The target is a helix-turn-helix transcriptional regulator from Solirubrobacterales.

Target sequence: MDAKFQLAANLRRLRKERCWSQEMLAHFAGLHPTEVSRLERGLREPRLRTVMQVAAALKVPVQELIAPPEVVPEPEPVG

Starting antibody Fv, numbered sequentially along each chain: VH: QVQLVQSGAEVKKPGSSVKVSCKASGGTFSSYGFSWVRQAPGQGLEWMGGILPIKDYTNYAQKFQGRVTITADESTSTAYMELSSLRSEDTAVYYCARAIRVLSLLGSLGVWGQGTMVTVSS VL: QSVLTQPPSVSGAPGQRVTISCTGGNSNIGDDTDVHWYQQLPGAAPKLLIYGNNRRPSGVPDRFSGSQSGTSASLAITGLQADDEADYYCQSWDSKLEAAFFGGGTQLTVL

This is the structural model for those sequences.
């Protein structure tokens, strides 16, 4: 799987776990909100510096951002 | 084992201010979000605002912006909520609550204080 | 006007199943934002019952469960007991308003 799509999924999950908006994540990471939006949609090829900035803001190792997304044992497709 | 202990009940006159404290004991403080939630007699829960001290980030419900100030003192592990220009409609129990997950501003509020009754009357 | 809508009351007999709905909108529940549920026993502070749509904190029995679909969430309680008689609140984060909202609350009566 392309790293930019793994990053997108992991960013979205980690941000939502913290109840952060995309604007809050951008603020904490020192990024523009549109950059965070593009990263989470997989529309942006990430620079290493950007990945390190979001990892620092989230206080997670870079590996957690680029690893395959965690599989939910029983996702509720209808909720 | 984390506990949140709030300051005692207060009786206030209209137009004055109240500052309620919430001391966290038995756990870490700065990396957790703290929320203030009030409940008027016979009414539901109303979120007023919250703070994430490690990010120096505070936000307020729109209804309370301009009247509420939420702060934290990391050295005493204490969060504060100050509500100004009090009215009789502000009579309520005021709760502090902590998110269960680190770095979460609000998240799920897993630890609650005992509540502080604030009565606003002439 | 409440951002999150709950029925004001529900009732059931001991041993039965009840559900409590929580309906929001596209900038909260409909934006993949987690729903949390709280139980408030009479005279007590609220207690976290369900978090992350469907997860139980330690000590909450598995007869309490949650689900989410679209702009709505649901709390299900099976095997109703007299001690379940309480007020129940849903709560969600609205990412556009950057604010939390509680539902109006649901009073559960065990008959």
């Amino acid at each position: 799987m392309d790293a930019k799509f793994q990053l997108a999924a992991n960013l979205r999950r980690l941000r939502k776990e913290r109840c952060w908006s995309q604007e809050m994540l951008a603020h904490f990471a020192g990024l523009h909100p549109t950059e965070v939006s593009r990263l989470e949609r997989g529309l942006r090829e990430p620079r290493l510096r950007t990945v390190m900035q979001v990892a620092a803001a989230l206080k997670v190792p870079v590996q957690e951002l680029i690893a395959p997304p965690e599989v939910v044992p029983e996702p509720e497709p209808v909720g | 084992q984390v506990q949140l202990v709030q300051s005692g009940a207060e009786v206030k006159k209209p137009g004055s201010s109240v500052k309620v404290s919430c001391k966290a004991s038995g756990g870490t403080f700065s990396s957790y979000g703290f929320s203030w939630v009030r409940q008027a007699p016979g009414q539901g829960l109303e979120w007023m605002g919250g703070i994430l001290p490690i990010k120096d980030y505070t936000n307020y419900a729109q209804k309370f912006q301009g009247r509420v100030t939420i702060t934290a003192d990391e050295s005493t592990s204490t969060a504060y909520m100050e509500l100004s220009s009090l009215r009789s409609e502000d009579t309520a129990v005021y709760y502090c609550a902590r998110a269960i997950r680190v770095l979460s501003l609000l998240g799920s509020l897993g630890v609650w204080g005992q509540g502080t009754m604030v009565t606003v009357s002439s | 006007q409440s951002v999150l809508t709950q029925p004001p009351s529900v009732s059931g007999a001991p041993g039965q199943r009840v559900t409590i709905s929580c309906t929001g909108g596209n900038s909260n529940i409909g934006d993949d934002t987690d729903v949390h549920w709280y139980q408030q026993l009479p005279g007590a502070a609220p207690k976290l019952l369900i978090y992350g749509n469907n997860r139980r904190p330690s000590g909450v029995p598995d007869r309490f469960s949650g689900s989410q679909s679209g702009t709505s969430a649901s709390l299900a309680i099976t095997g109703l007991q007299a001690d379940d008689e309480a007020d129940y609140y849903c709560q969600s984060w609205d990412s556009k308003l950057e604010a939390a909202f509680f539902g109006g609350g649901t009073q559960l009566t065990v008959l």

The structures and binding effects described here all come from computation, with nothing measured in an experiment.

Problem: Heavy-chain G107, in CDR-H3, only grazes target C19. What does G107L do?

Solution: The mutation is predicted to be neutral, so the starting design remains the baseline. Leucine rests against C19, but the pose shifts, and heavy-chain S104 moves its hydrogen bond from the backbone of target R18 to that of E17. The bulk seems to be accommodated without a net gain.

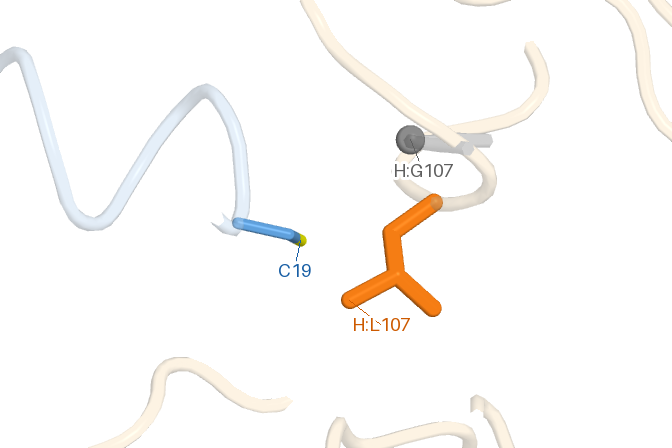
Heavy-chain G107L beside target C19, with the old side chain gray, the new one orange and target residues blue. Each close-up shows one of several predicted models, with close polar atoms joined by dashes; the text goes by what most predictions agree on, which may be fewer bonds.

Problem: Light-chain R55 has no lasting contact with the target, while light-chain E98 hydrogen-bonds to target S21 and sits near the like-charged E23. How do R55V and E98D fare together?

Solution: This mutant is predicted to bind far better and becomes the baseline. V55 makes no consistent contact. D98, still near the charge of E23, forms a backbone hydrogen bond with it and leans on target M24. Heavy-chain L106 also settles against target C19 and M24, bonding backbone to backbone with C19. The shorter acid may let the loops seat more closely, though neither mutation is tested alone.

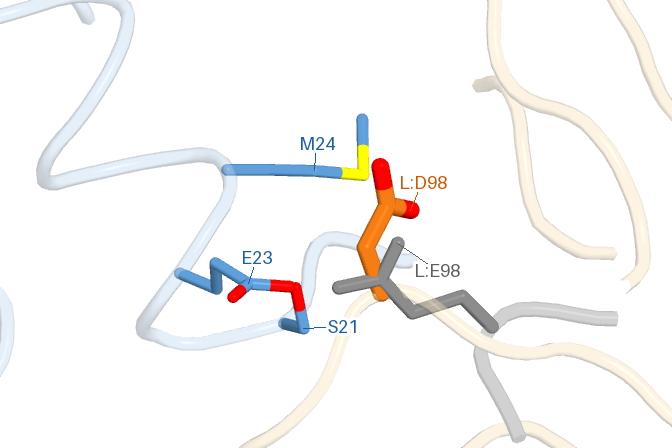
Light-chain E98D with target S21, E23 and M24.

Problem: Heavy-chain K55 lies against target W20 and F28 and hydrogen-bonds to the backbone of A57. Light-chain D32 forms a salt bridge with target R12. What follows from K55L plus D32Y?

Solution: The pair is predicted to be severely damaging, and the baseline stays. No reliable pose emerges, so the new contacts are unknown. Leucine cannot supply lysine's side-chain hydrogen bond and tyrosine cannot form a salt bridge, but the effects cannot be separated here.

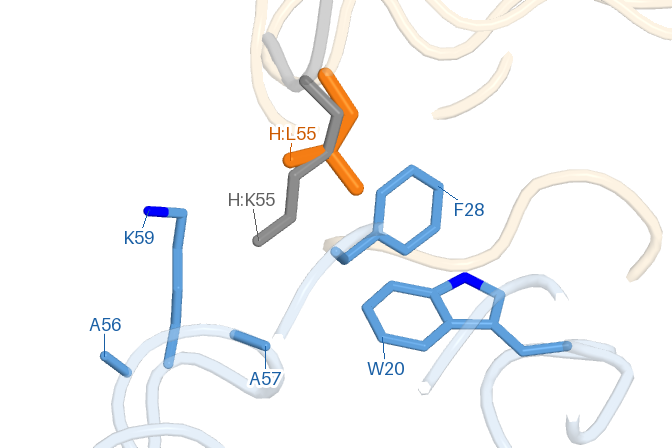
Heavy-chain K55L with target W20, F28, A56, A57 and K59.

Problem: Light-chain L97, in CDR-L3, brushes target S21 and E23. What about L97T?

Solution: Threonine is predicted to boost binding and joins the baseline. It makes a backbone hydrogen bond with S21, and light-chain D31 and D32 gain backbone hydrogen bonds with target K16 and R15, although two others are lost. A smaller, polar residue probably suits this polar edge better than leucine.

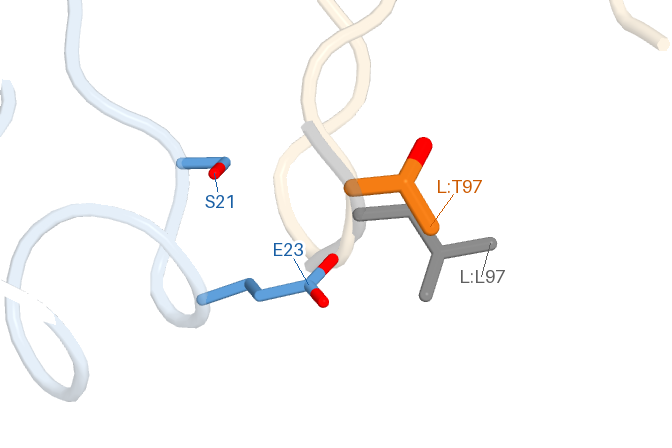
Light-chain L97T with target S21 and E23.

Problem: Heavy-chain L106 contacts target C19 and M24 and pairs with the C19 backbone. Light-chain D94 just reaches target S21. What happens with L106F and D94E?

Solution: Predicted binding is far worse, and both are discarded. Neither new residue holds a contact, and heavy-chain L105 leaves M24 for target C19 and W20. The ring may be too bulky for the leucine's niche, though the longer acid could contribute.

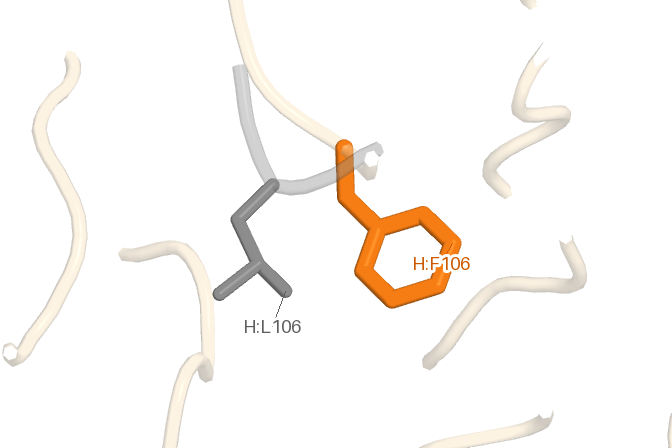
Heavy-chain L106F, with the old binder overlaid on the new pose and no target residue near enough to draw.

Problem: Heavy-chain L105 bonds backbone to backbone with target R18 and touches M24. How does L105P compare?

Solution: Proline is predicted to be very harmful and is left behind. It contacts target W20 instead, and heavy-chain L106 loses its backbone bond to target C19. Proline has no amide hydrogen and restricts the backbone, which likely disrupts this short run of hydrogen bonds.

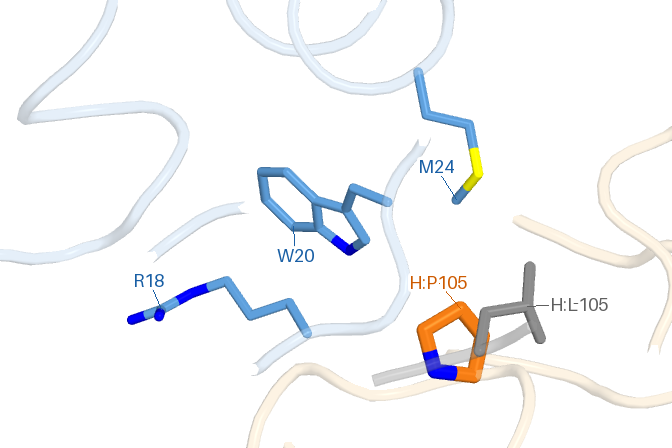
Heavy-chain L105P with target R18, W20 and M24.

Problem: Heavy-chain G107 skims target C19, and light-chain S58 makes no regular target contact. What do G107D and S58Y bring?

Solution: Together they are predicted to diminish binding sharply, leaving the baseline unchanged. Y58 finds no stable partner. D107 presses on C19, while heavy-chain L105 and L106 lose their backbone bonds to target R18 and C19. Crowding a charge into this spot is a plausible cause, though it is not isolated.

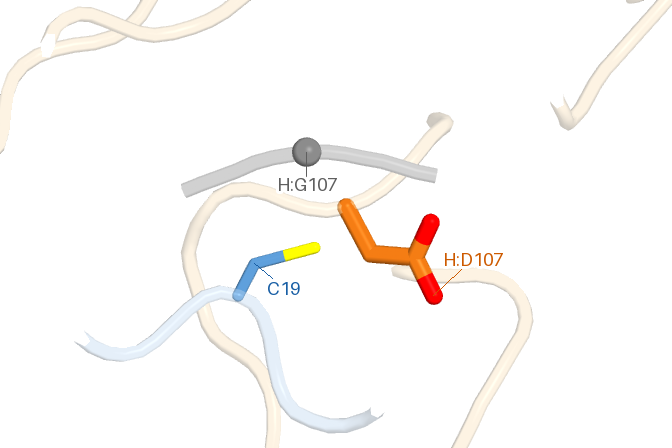
Heavy-chain G107D beside target C19.

Problem: Heavy-chain V102 makes only glancing contact with target R18. What is the effect of V102Q?

Solution: The mutant is predicted to bind worse and is dropped. Glutamine hardly reaches R18 either, and light-chain T97 loses its bond to target S21. The local contacts do not explain the result.

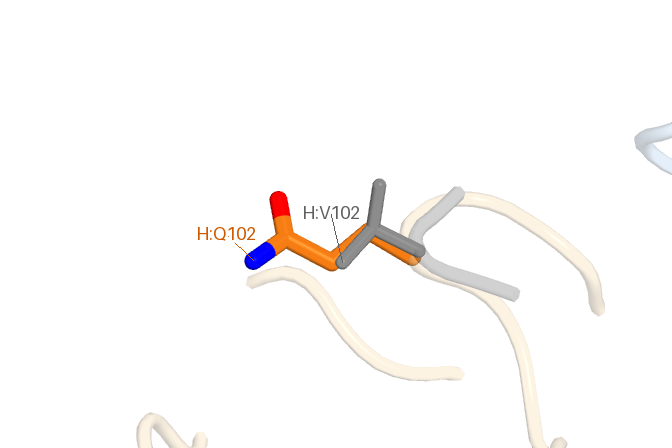
Heavy-chain V102Q, with no target residue within drawing range.

Problem: Heavy-chain S104 hydrogen-bonds to the backbone of target E17 and rests on R18. How does S104T fare?

Solution: This mutation is predicted to be deleterious, so serine stays. Threonine touches target R18 and C19 but lacks the E17 bond, and light-chain D32 trades its salt bridge with target R12 for one with K16. The extra methyl group may be awkward in a tight space.

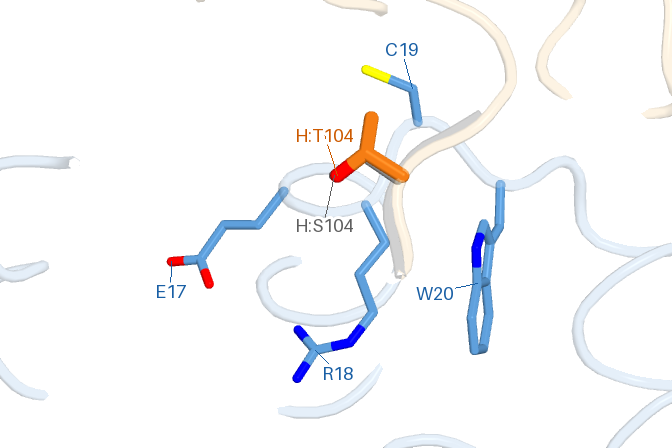
Heavy-chain S104T with target E17, R18, C19 and W20.

Problem: Heavy-chain G107 has just its faint contact with target C19. What does G107S change?

Solution: Serine is predicted to be highly damaging and is not kept. It contacts C19, but heavy-chain L105 loses both its backbone bond to target R18 and its hold on M24. Since leucine was tolerated in the starting design, size alone is an unlikely explanation. A polar group may sit poorly here, or the loop may now depend more on glycine's flexibility.

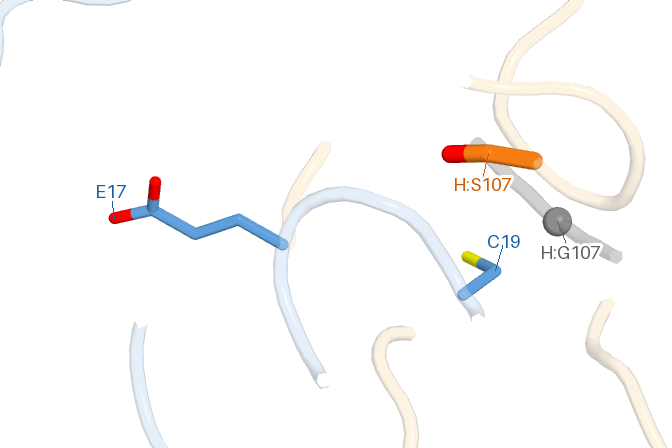
Heavy-chain G107S with target E17 and C19.

Problem: Heavy-chain Y57 lies across target M24, H27 and F28, and light-chain D94 is at the fringe of target S21. What comes of Y57W with D94N?

Solution: The combination is predicted to be harmful, and the baseline holds. Tryptophan keeps M24 and F28 but misses H27, N94 has no persistent contact, and light-chain K96 loses its backbone bond to target E23. The larger ring may fit this helix less well, though either mutation could be responsible.

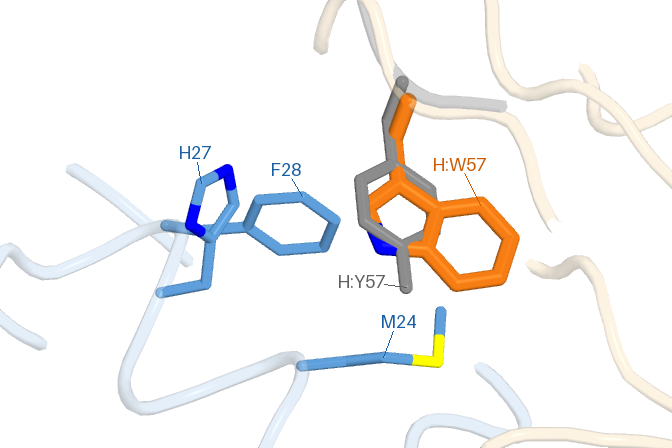
Heavy-chain Y57W with target M24, H27 and F28.

Problem: Heavy-chain L103 touches target R18 and K59 and has a backbone hydrogen bond with W20. Heavy-chain L105 meets the target R18 backbone and M24. What happens with L103I and L105I?

Solution: The double mutant is predicted to bind worse, so both leucines remain. The isoleucines keep these contacts, and I103 adds packing with target W20 and L58. However, heavy-chain Y57 loses target H27 and light-chain Y51 loses target P75. Branching next to the backbone may strain the loop, but the contacts give no clear answer.

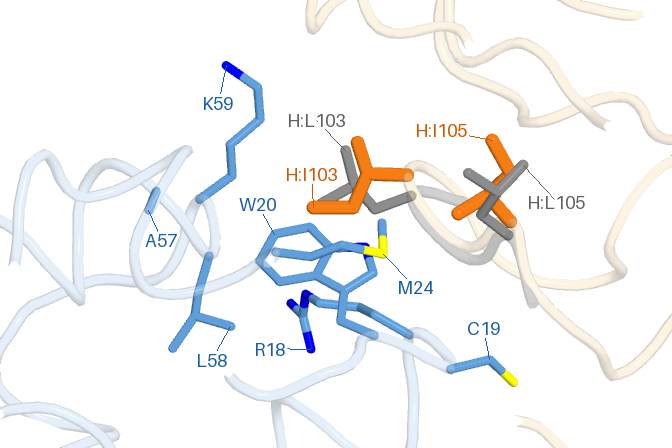
Heavy-chain L103I and L105I with target R18, C19, W20, M24, A57, L58 and K59.

Problem: Heavy-chain V102 grazes target R18. Light-chain D98 hydrogen-bonds to target S21, touches M24 and lies near the negative E23. What do V102P and D98Y do?

Solution: They are predicted to be strongly deleterious and are set aside. P102 remains marginal to R18, Y98 keeps only M24, and heavy-chain L106 comes away from target C19. Any relief of charge repulsion may be outweighed by tyrosine's bulk, the missing S21 bond or a stiffened CDR-H3.

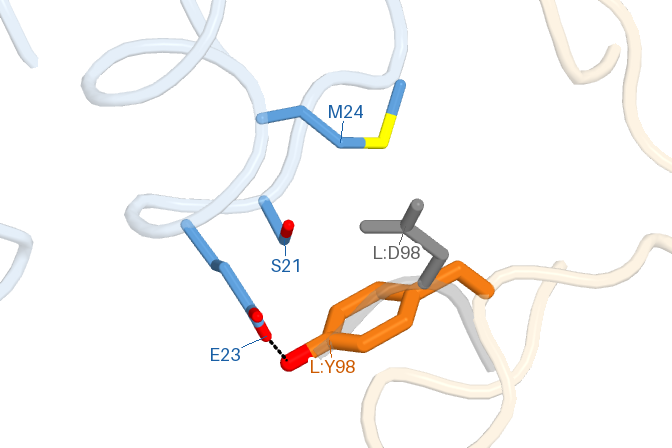
Light-chain D98Y with target S21, E23 and M24.

Problem: Heavy-chain S104 contacts target R18 and bonds to the E17 backbone. Light-chain D32 has a salt bridge with target R12 and a backbone bond with R15, and sits near the like-charged E40. How do S104A and D32Y compare with the baseline?

Solution: The pair is predicted to be advantageous and becomes the new baseline. Alanine stays against R18 without the hydrogen bond, while light-chain T97 loses its bond to target S21. Tyrosine keeps the R15 bond and lies against both R12 and E40, perhaps replacing mixed electrostatics with useful packing. Neither mutation can take sole credit, but D32Y is evidently acceptable in this setting, which casts suspicion on heavy-chain K55L in the earlier pairing.

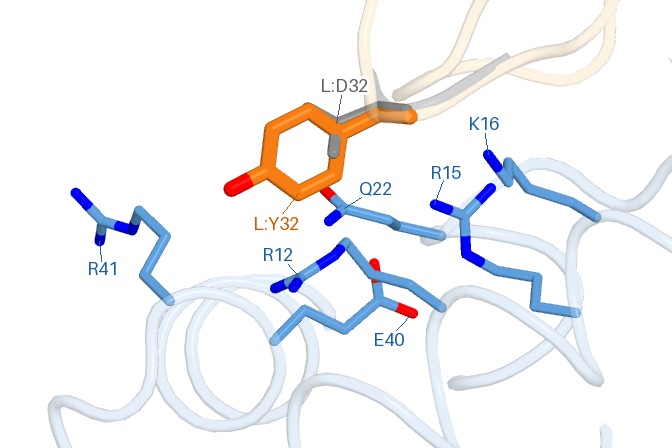
Light-chain D32Y with target R12, R15, K16, Q22, E40 and R41.

Problem: Heavy-chain G107 lightly meets target C19, and light-chain D34 forms a salt bridge with target K16. What is the result of G107D with D34L?

Solution: Binding is predicted to diminish greatly, and neither mutation is kept. The complex has no dependable pose to inspect. Removing the salt bridge and placing an acid in CDR-H3 could each do harm.

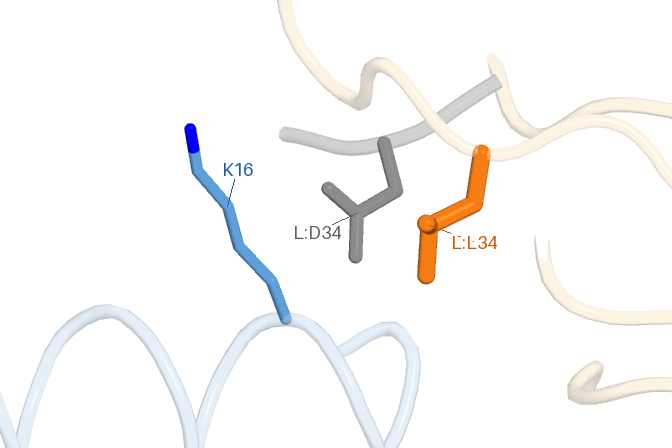
Light-chain D34L beside target K16.

The best design overall carries heavy-chain S104A and light-chain D32Y, R55V, L97T and E98D. It is predicted to bind far better than the start, with a confidently modelled interface.

Final sequence: VH: QVQLVQSGAEVKKPGSSVKVSCKASGGTFSSYGFSWVRQAPGQGLEWMGGILPIKDYTNYAQKFQGRVTITADESTSTAYMELSSLRSEDTAVYYCARAIRVLALLGSLGVWGQGTMVTVSS VL: QSVLTQPPSVSGAPGQRVTISCTGGNSNIGDYTDVHWYQQLPGAAPKLLIYGNNVRPSGVPDRFSGSQSGTSASLAITGLQADDEADYYCQSWDSKTDAAFFGGGTQLTVL

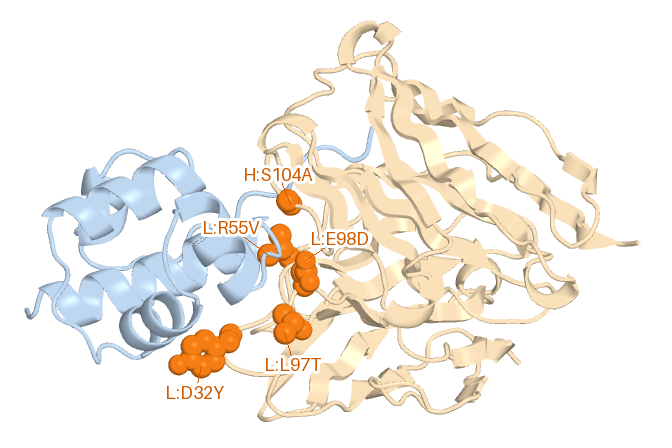
The final complex, with the target pale blue, the binder pale orange and side chains that differ from the start as orange spheres.

The predictions favor a binder that hydrogen-bonds along target R18 to E23, largely through its own backbone. Heavy-chain L103, L105 and L106 carry this in CDR-H3, supported by light-chain W93, S95 and K96. The favored loop keeps those leucines, with valine at heavy-chain 102, a small unbranched residue at 104 and glycine at 107.

Around that core, the modelled interface uses heavy-chain Y57 across target M24, H27 and F28, and heavy-chain K55 to lie on W20 and F28 while bonding to A57. Heavy-chain R101 and light-chain D34 supply opposite charges for target E17 and K16. The best combinations put tyrosine at light-chain 32 and short polar residues at light-chain 97 and 98, even with target E23 nearby.

The predictions disfavor proline or added branching in the middle of CDR-H3, and polar side chains at heavy-chain 107. Paired mutants also suggest avoiding larger aromatics at heavy-chain 57 and 106 or light-chain 98, and leucine in place of heavy-chain K55 or light-chain D34.